This site on a bacterial gamma-glutamylcyclotransferase poses a mixed chemical problem. Lysine and arginine side chains lie near exposed leucine and methionine, and a loop offers polar backbone groups. A binder must cover the nonpolar surface while compensating any polar groups that it takes out of water.

Target sequence: MKYFAYGSNMNIKRMEARGITFSNRLKACLFGYNLKFNKTSTQLTGQGYANIVREDSGLVEGVLYEITKEGLENLDKYEQYPFEYDRRLFSVRLTDGIDHMAHVYIAQAHKTADTLKPTRNYLSHLLRAQDLLSGDYMLKLSAQKTID

Starting binder, a 93-residue miniprotein: GIMDEDPRTFEEFVAFLRRVLREARRLQREGTPESRAEAVRILKQLLGKLFDQLDAIDEEAARDGGASAAQAQADKRKLGLFAKIAIARIAIQ

Predicted complex (target, then binder):
Amino acid sequence: MKYFAYGSNMNIKRMEARGITFSNRLKACLFGYNLKFNKTSTQLTGQGYANIVREDSGLVEGVLYEITKEGLENLDKYEQYPFEYDRRLFSVRLTDGIDHMAHVYIAQAHKTADTLKPTRNYLSHLLRAQDLLSGDYMLKLSAQKTID
Amino acid sequence: GIMDEDPRTFEEFVAFLRRVLREARRLQREGTPESRAEAVRILKQLLGKLFDQLDAIDEEAARDGGASAAQAQADKRKLGLFAKIAIARIAIQ
Repeated sequence: MKYFAYGSNMNIKRMEARGITFSNRLKACLFGYNLKFNKTSTQLTGQGYANIVREDSGLVEGVLYEITKEGLENLDKYEQYPFEYDRRLFSVRLTDGIDHMAHVYIAQAHKTADTLKPTRNYLSHLLRAQDLLSGDYMLKLSAQKTID
Repeated sequence: GIMDEDPRTFEEFVAFLRRVLREARRLQREGTPESRAEAVRILKQLLGKLFDQLDAIDEEAARDGGASAAQAQADKRKLGLFAKIAIARIAIQ
């Protein structure tokens, strides 16, 4: 099963710590969306987690994983699907220009707020995909304002 | 190669980071497609090692029960500056 990660699961160590085995890990892009840190947290007031929001000219860089059905079921638990995040099939593009349908988590609309910011630690999980992300995308991430 | 170094202390690690950044600058000044690609490769490897070191600092602080928390935060802020420099140099084509 194909899973597109654009948040903390881009960090290979995060996937491993969660016990999610994968047979492949590739750079992919989701067009027509922007990354925002607007998903609410119950752990820290003002903290936002990664989400995608529709934007016609938008581009989200991420990681395409090949995982098992069990892996996807375990990810559903970590993402608190369906209560916190929904899971949908989106078309993502690999570096060879070929599109693939992949499972993608998107925040439930009522679990978002526009005033949120990530913590520095949370943002670091995205930057730990430095092996796959473009320099321009990493620069944009590094400039993201954090609460700390 | 320069990326094969195995620094044993935080100060040796910082010195290693400085050497890699200097080498990346040299490669970028050469300006060939090959030397630019090599600069990006070593800078991405530097970031990987830097993030591993940030994890090691957090793990040591956790084992120490927070006794070295102030030093750990200072070290992490220093590494954060090197990370920003490396990312900026990768973004330069």

All structures and binding effects described here are computed, and none is measured. Initially, the binder's second helix places K44 and L47 at the target loop carrying Q130 and L133, F51 against target L127, R128 and Q130, and D52 and D55 by target K13. Its third helix sets I87, I90 and A91 on the patch formed by target G135, M138 and L139. Each candidate is compared with the baseline, the best design up to that point.

## Candidate 1: L47T

L47T is expected to hurt binding greatly and is dropped. Binder L47 rests against target Q130, whereas the threonine variant cannot be placed reliably on the target. A shorter, polar side chain with less preference for helices may fail to supply that packing.

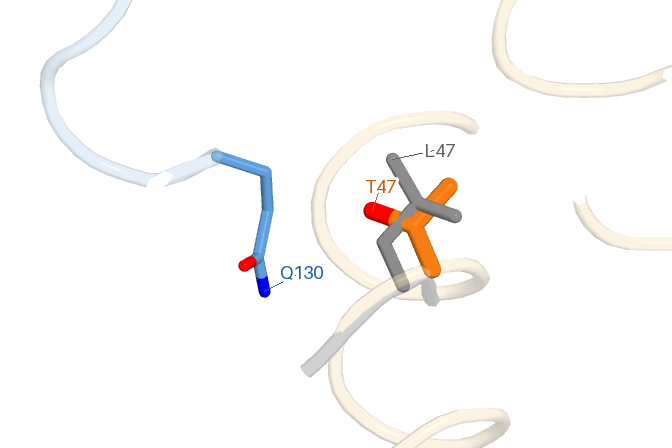
L47T beside target Q130, with the old side chain gray, the new one orange and target residues blue. In every panel, a dashed line is a polar contact in that particular model; some don't hold up in repeat predictions, and the text doesn't count them.

## Candidate 2: K44R

K44R is expected to help, and it enters the baseline. The lysine hydrogen-bonds to the backbone of target L133, and arginine also reaches that of Q130, probably because its broad guanidinium group can donate in several directions. Binder F51 meanwhile trades its packing against Q130 for a hydrogen bond from its own backbone to target R128.

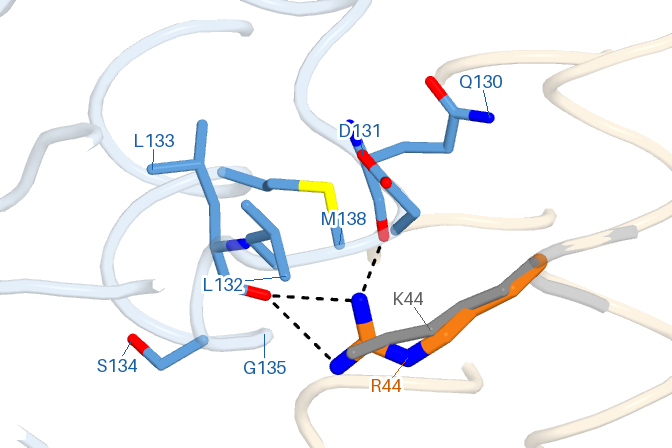
K44R with target residues Q130 to G135 and M138.

## Candidate 3: R44Y

R44Y is expected to hurt substantially, so arginine stays. Tyrosine lies against target Q130 and hydrogen-bonds to the backbone of L133 and G135, but the bond to the Q130 backbone is gone, and binder A91 loses contact with G135. The rigid ring may engage the loop at a cost to the neighboring helix.

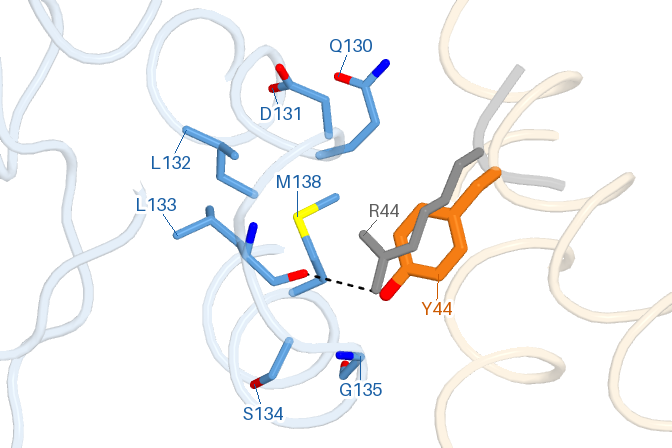
R44Y at the target loop, including Q130 and L133, with G135 nearby.

## Candidate 4: D55P and A91K

Together, D55P and A91K are expected to hurt, and neither is kept. Proline gives up the salt bridges from binder D55 to target K13 and R128 and may distort the second helix. Lysine 91 retains target L139 and exchanges contact with G135 for a salt bridge to D136, which apparently does not make up the difference.

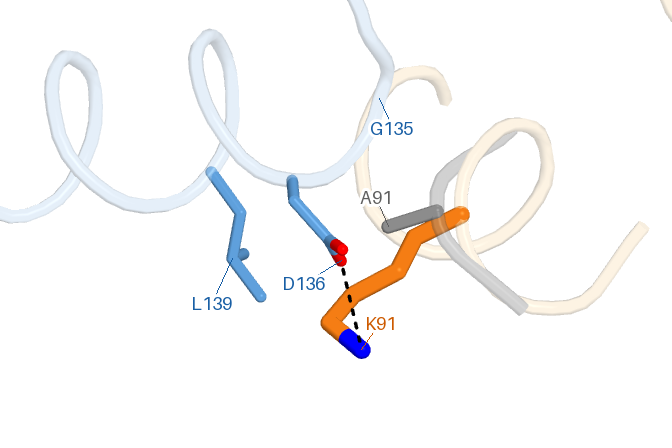
A91K with target G135, D136 and L139.

## Candidate 5: R8T, F51L and I90Q

The combination of R8T, F51L and I90Q is expected to hurt severely and is discarded. Binder position 8 has no stable target contact either way, and L51 preserves the contacts with target L127 and R128. Glutamine 90 leaves target M138 and only grazes Q130, while binder R44 loses its bonds to the loop backbone and D55 its bridge to target K13. Uncovering M138 is a plausible cause, although no mutation is isolated.

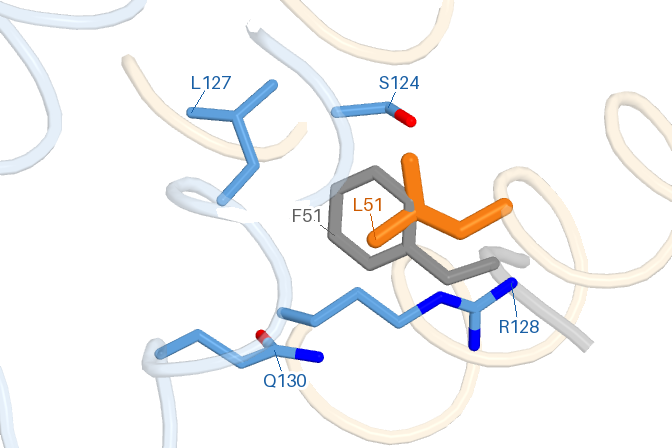
F51L among target S124, L127, R128 and Q130.

## Candidate 6: D55G, R77D and K84R

D55G, R77D and K84R are expected to hurt greatly as a set, leaving the baseline unchanged. Binder D77 turns a like-charge approach to target R120 into a salt bridge, and position 84 still just brushes target S142. Glycine 55, however, abandons target K13 and R128. That loss, or glycine's flexibility within a helix, may outweigh the new pairing, even with binder D52 now reaching R128.

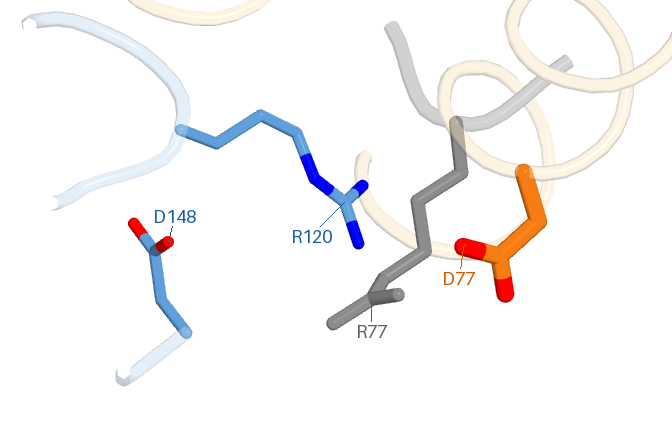
R77D with target R120 and D148.

## Candidate 7: R44V, F51D, D55W and I87M

Combining R44V, F51D, D55W and I87M is expected to hurt badly, and all are rejected. No dependable bound arrangement emerges, so the explanation rests on the former contacts. Valine cannot reproduce arginine's side-chain bonds to the target loop, aspartate puts charge where phenylalanine covered target L127, and tryptophan cannot form salt bridges. The effect of methionine near target M138 and L139 cannot be separated from these.

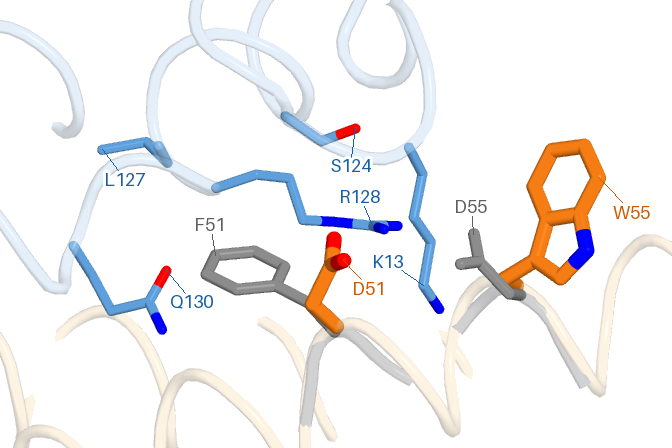
D55W and F51D laid onto the earlier design's pose, with target K13, S124, L127, R128 and Q130.

## Candidate 8: R44Y and A91V

The pair R44Y and A91V is expected to hurt considerably and is not retained. Tyrosine alone is already strongly disfavored, and with valine added the binder's placement becomes uncertain. Binder A91 fits against target G135 and L139, where a branched side chain may lack room, but valine's own cost is unresolved.

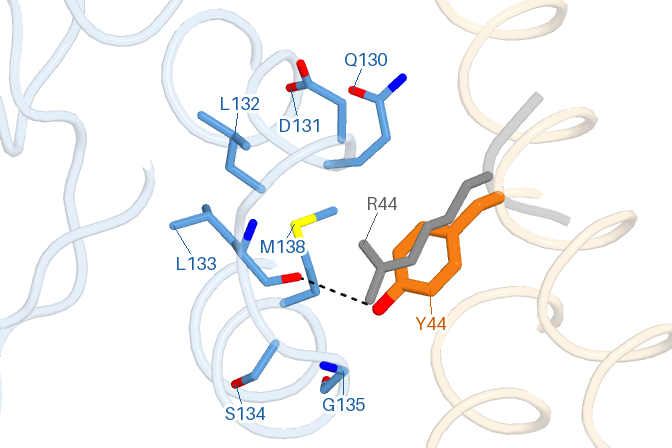
R44Y alongside target Q130 to G135 and M138.

## Candidate 9: L17A and L50I

L17A with L50I is expected to make little difference, and the baseline stands. Neither binder position holds a lasting contact with the target before or after, which fits the neutral result. Elsewhere, binder L47 gains target M138, and F51 regains Q130 while losing its backbone bond to R128.

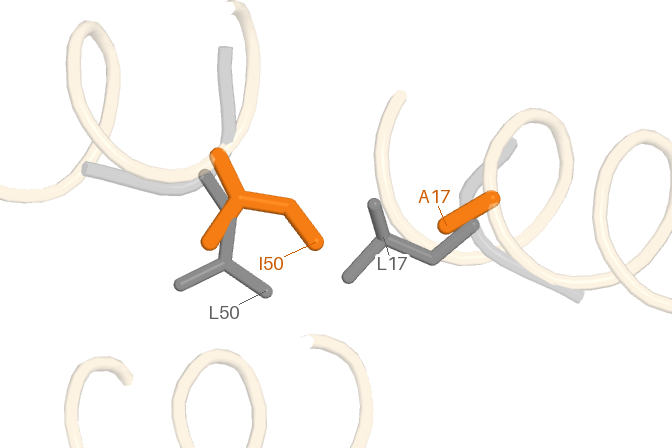
L17A and L50I, with no target residue near enough to draw.

## Candidate 10: G80E and K84E

G80E and K84E are expected to help, and both are carried forward. Where glycine had no partner, binder E80 forms a salt bridge with target R120. E84 gives up the lysine's faint contact with target S142, and binder R44 and F51 add contacts with target Q130. The new bridge is the most direct explanation, though replacing glycine may also steady the third helix.

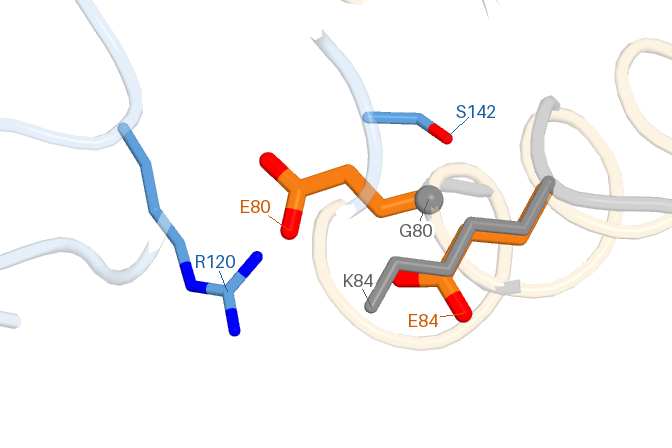
G80E and K84E with target R120 and S142.

## Candidate 11: Q28I, I57V, Q73D and I92A

As a group, Q28I, I57V, Q73D and I92A are expected to help and join the baseline. Only position 73 acquires a target contact, its aspartate joining binder E80 in pairing with target R120. This suggests that R120 suits an acidic surrounding, although the other mutations could contribute through the binder's fold.

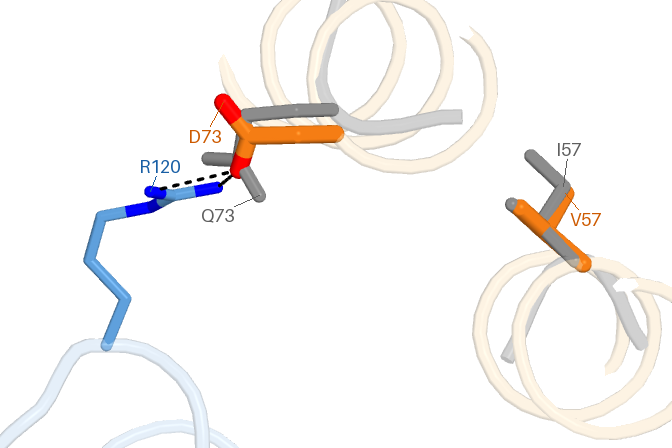
Q73D and I57V, shown with target R120.

## Candidate 12: A88V and A91L

A88V plus A91L is expected to hurt greatly, so the alanines remain. Binder A88 only skims target L139, and A91 sits against G135 and L139. With both enlarged, no trustworthy complex is predicted. Extra bulk may prevent the helices from approaching closely.

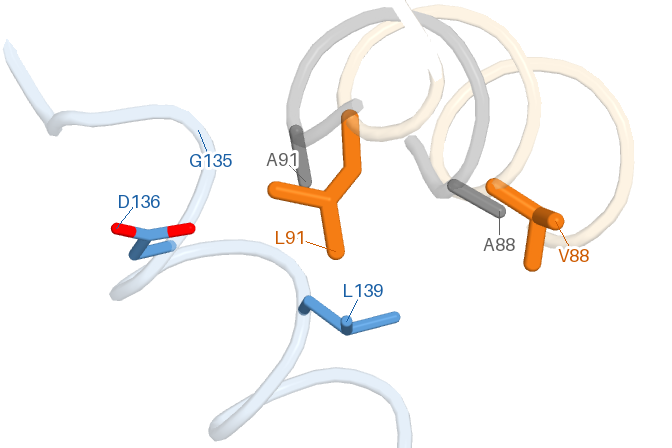
A91L and A88V opposite target G135, D136 and L139.

## Candidate 13: F51M, D73N and R77A

The set F51M, D73N and R77A is expected to hurt severely and is dropped. Methionine keeps target R128 but loses L127 and Q130, which the phenyl ring also spanned. Neutral N73 forfeits the salt bridge to target R120, and A77 removes packing against R120 along with the like charge. Any relief from repulsion seems too small to offset these losses.

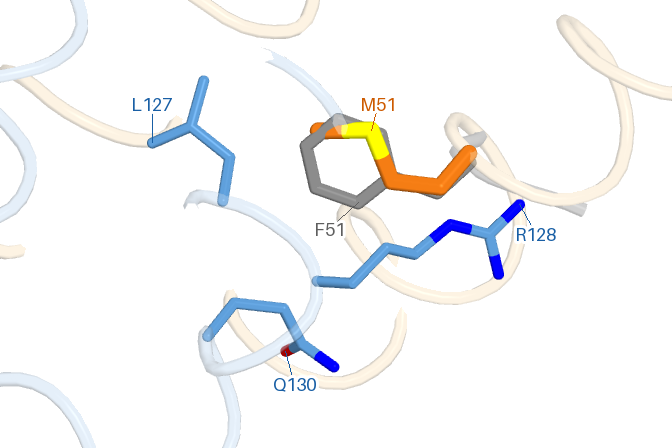
F51M with target L127, R128 and Q130.

## Candidate 14: G48S, L54S and E84K

G48S, L54S and E84K are expected to help and form the next baseline. The serines remain marginal to the interface, with binder S48 near target Q130 and S54 near R128. The restored K84 grazes target S142, and binder I87 now packs against that serine. These modest changes do not clearly explain the gain, but they suggest that E84 is dispensable.

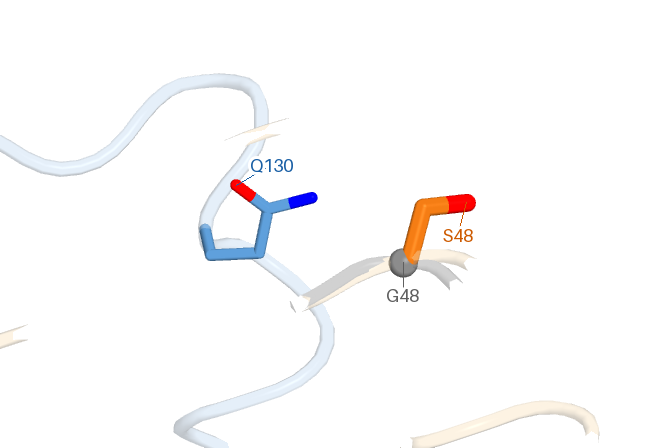
G48S next to target Q130.

## Candidate 15: D55S and K84R

Introducing D55S and K84R is expected to hurt greatly, and neither is adopted. The variant has no reliable docking position. Serine cannot replace the charge that binder D55 presents to target K13 and R128, which is a likely factor. Position 84 has only a glancing contact with target S142 beforehand, yet a cost from arginine cannot be excluded.

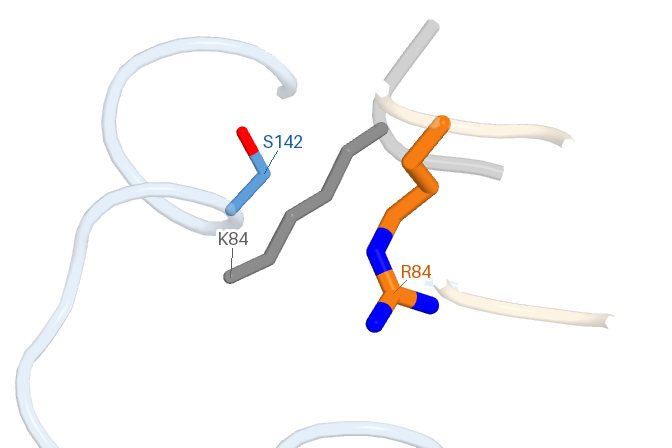
K84R laid onto the earlier design's pose, near target S142.

## Candidate 16: R77W

R77W is expected to hurt substantially, and R77 is retained. Despite their like charges, binder R77 packs against target R120. Tryptophan makes no persistent contact, and the binder adopts a different pose. The flexible arginine may provide a fit that the bulky ring cannot.

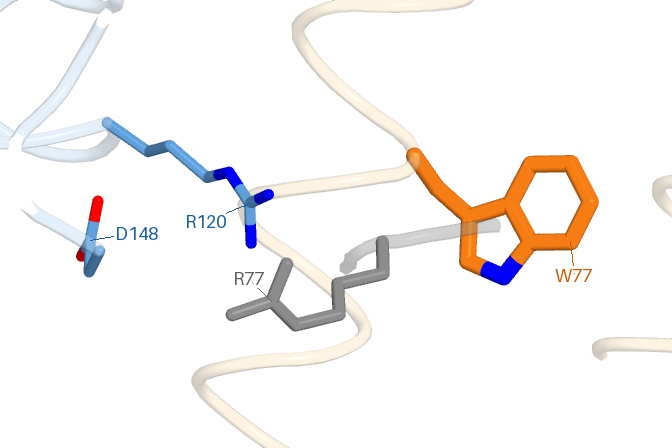
R77W with target R120 and D148.

## Candidate 17: S48D, D55S and D73N

Taken together, S48D, D55S and D73N are expected to hurt, so the baseline holds. Binder position 48 stays at the fringe of target Q130. S55 and N73 hydrogen-bond to target R128 and R120, respectively, in place of the aspartates' salt bridges, while binder D52 picks up R128. Neutral partners appear to substitute only partly for charged ones.

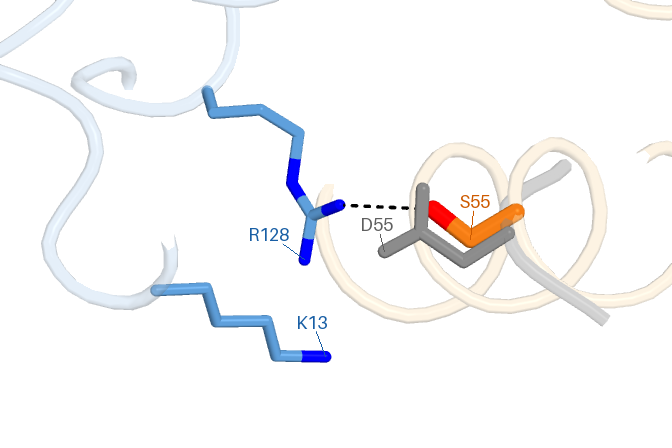
D55S facing target K13 and R128.

## Candidate 18: F51I and I87L

F51I with I87L is expected to hurt greatly and is rejected. Binder I51 retains only target R128, and L87 only M138. Binder I90 also leaves M138, although K84 and A91 gain contacts with target S142 and D136, respectively. Both replacements are nonpolar, so shape seems to matter beyond hydrophobicity.

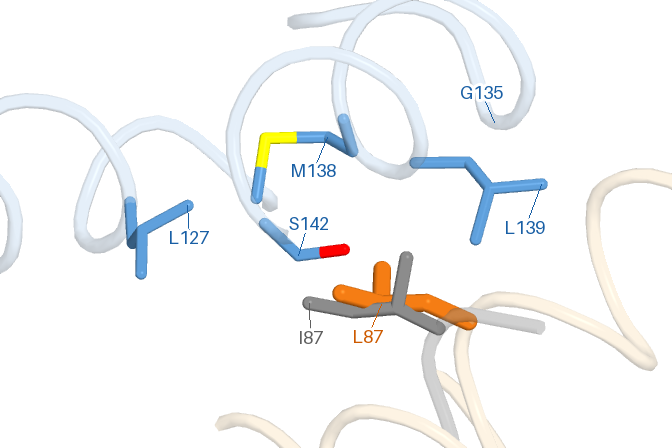
I87L among target L127, G135, M138, L139 and S142.

## Resulting design and site preferences

Candidate 14 is the best design overall, with predicted binding far better than that of the start. It carries Q28I, K44R, G48S, L54S, I57V, Q73D, G80E and I92A, with position 84 back at lysine.

Final sequence: GIMDEDPRTFEEFVAFLRRVLREARRLIREGTPESRAEAVRILRQLLSKLFDQSDAVDEEAARDGGASAAQADADKRKLELFAKIAIARIAAQ

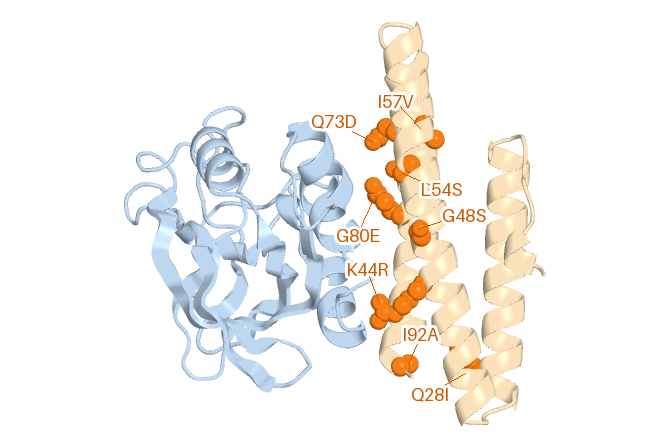
The final complex, with the target pale blue, the binder pale orange and side chains that differ from the start as orange spheres.

The predictions favor acidic binder residues opposite the target's basic groups: D52 at K13, D55 at K13 and R128, and D73 and E80 at R120. At the target loop they favor arginine in binder position 44, donating hydrogen bonds to the backbone of Q130 and L133. This is the only gain traced to a single mutation.

For packing, they favor binder L47 against target Q130, the F51 ring across L127, R128 and Q130, and I87, I90 and a small A91 over the patch of G135, M138 and L139. Binder R77 is tolerated beside target R120 despite its charge.

Threonine at binder position 47, tyrosine at 44 and tryptophan at 77 are each strongly disfavored. On the less direct evidence of combined mutations, the predictions also argue against removing the charge at 55 or 73, replacing the ring at 51, altering the isoleucines at 87 and 90, and enlarging the alanines at 88 and 91.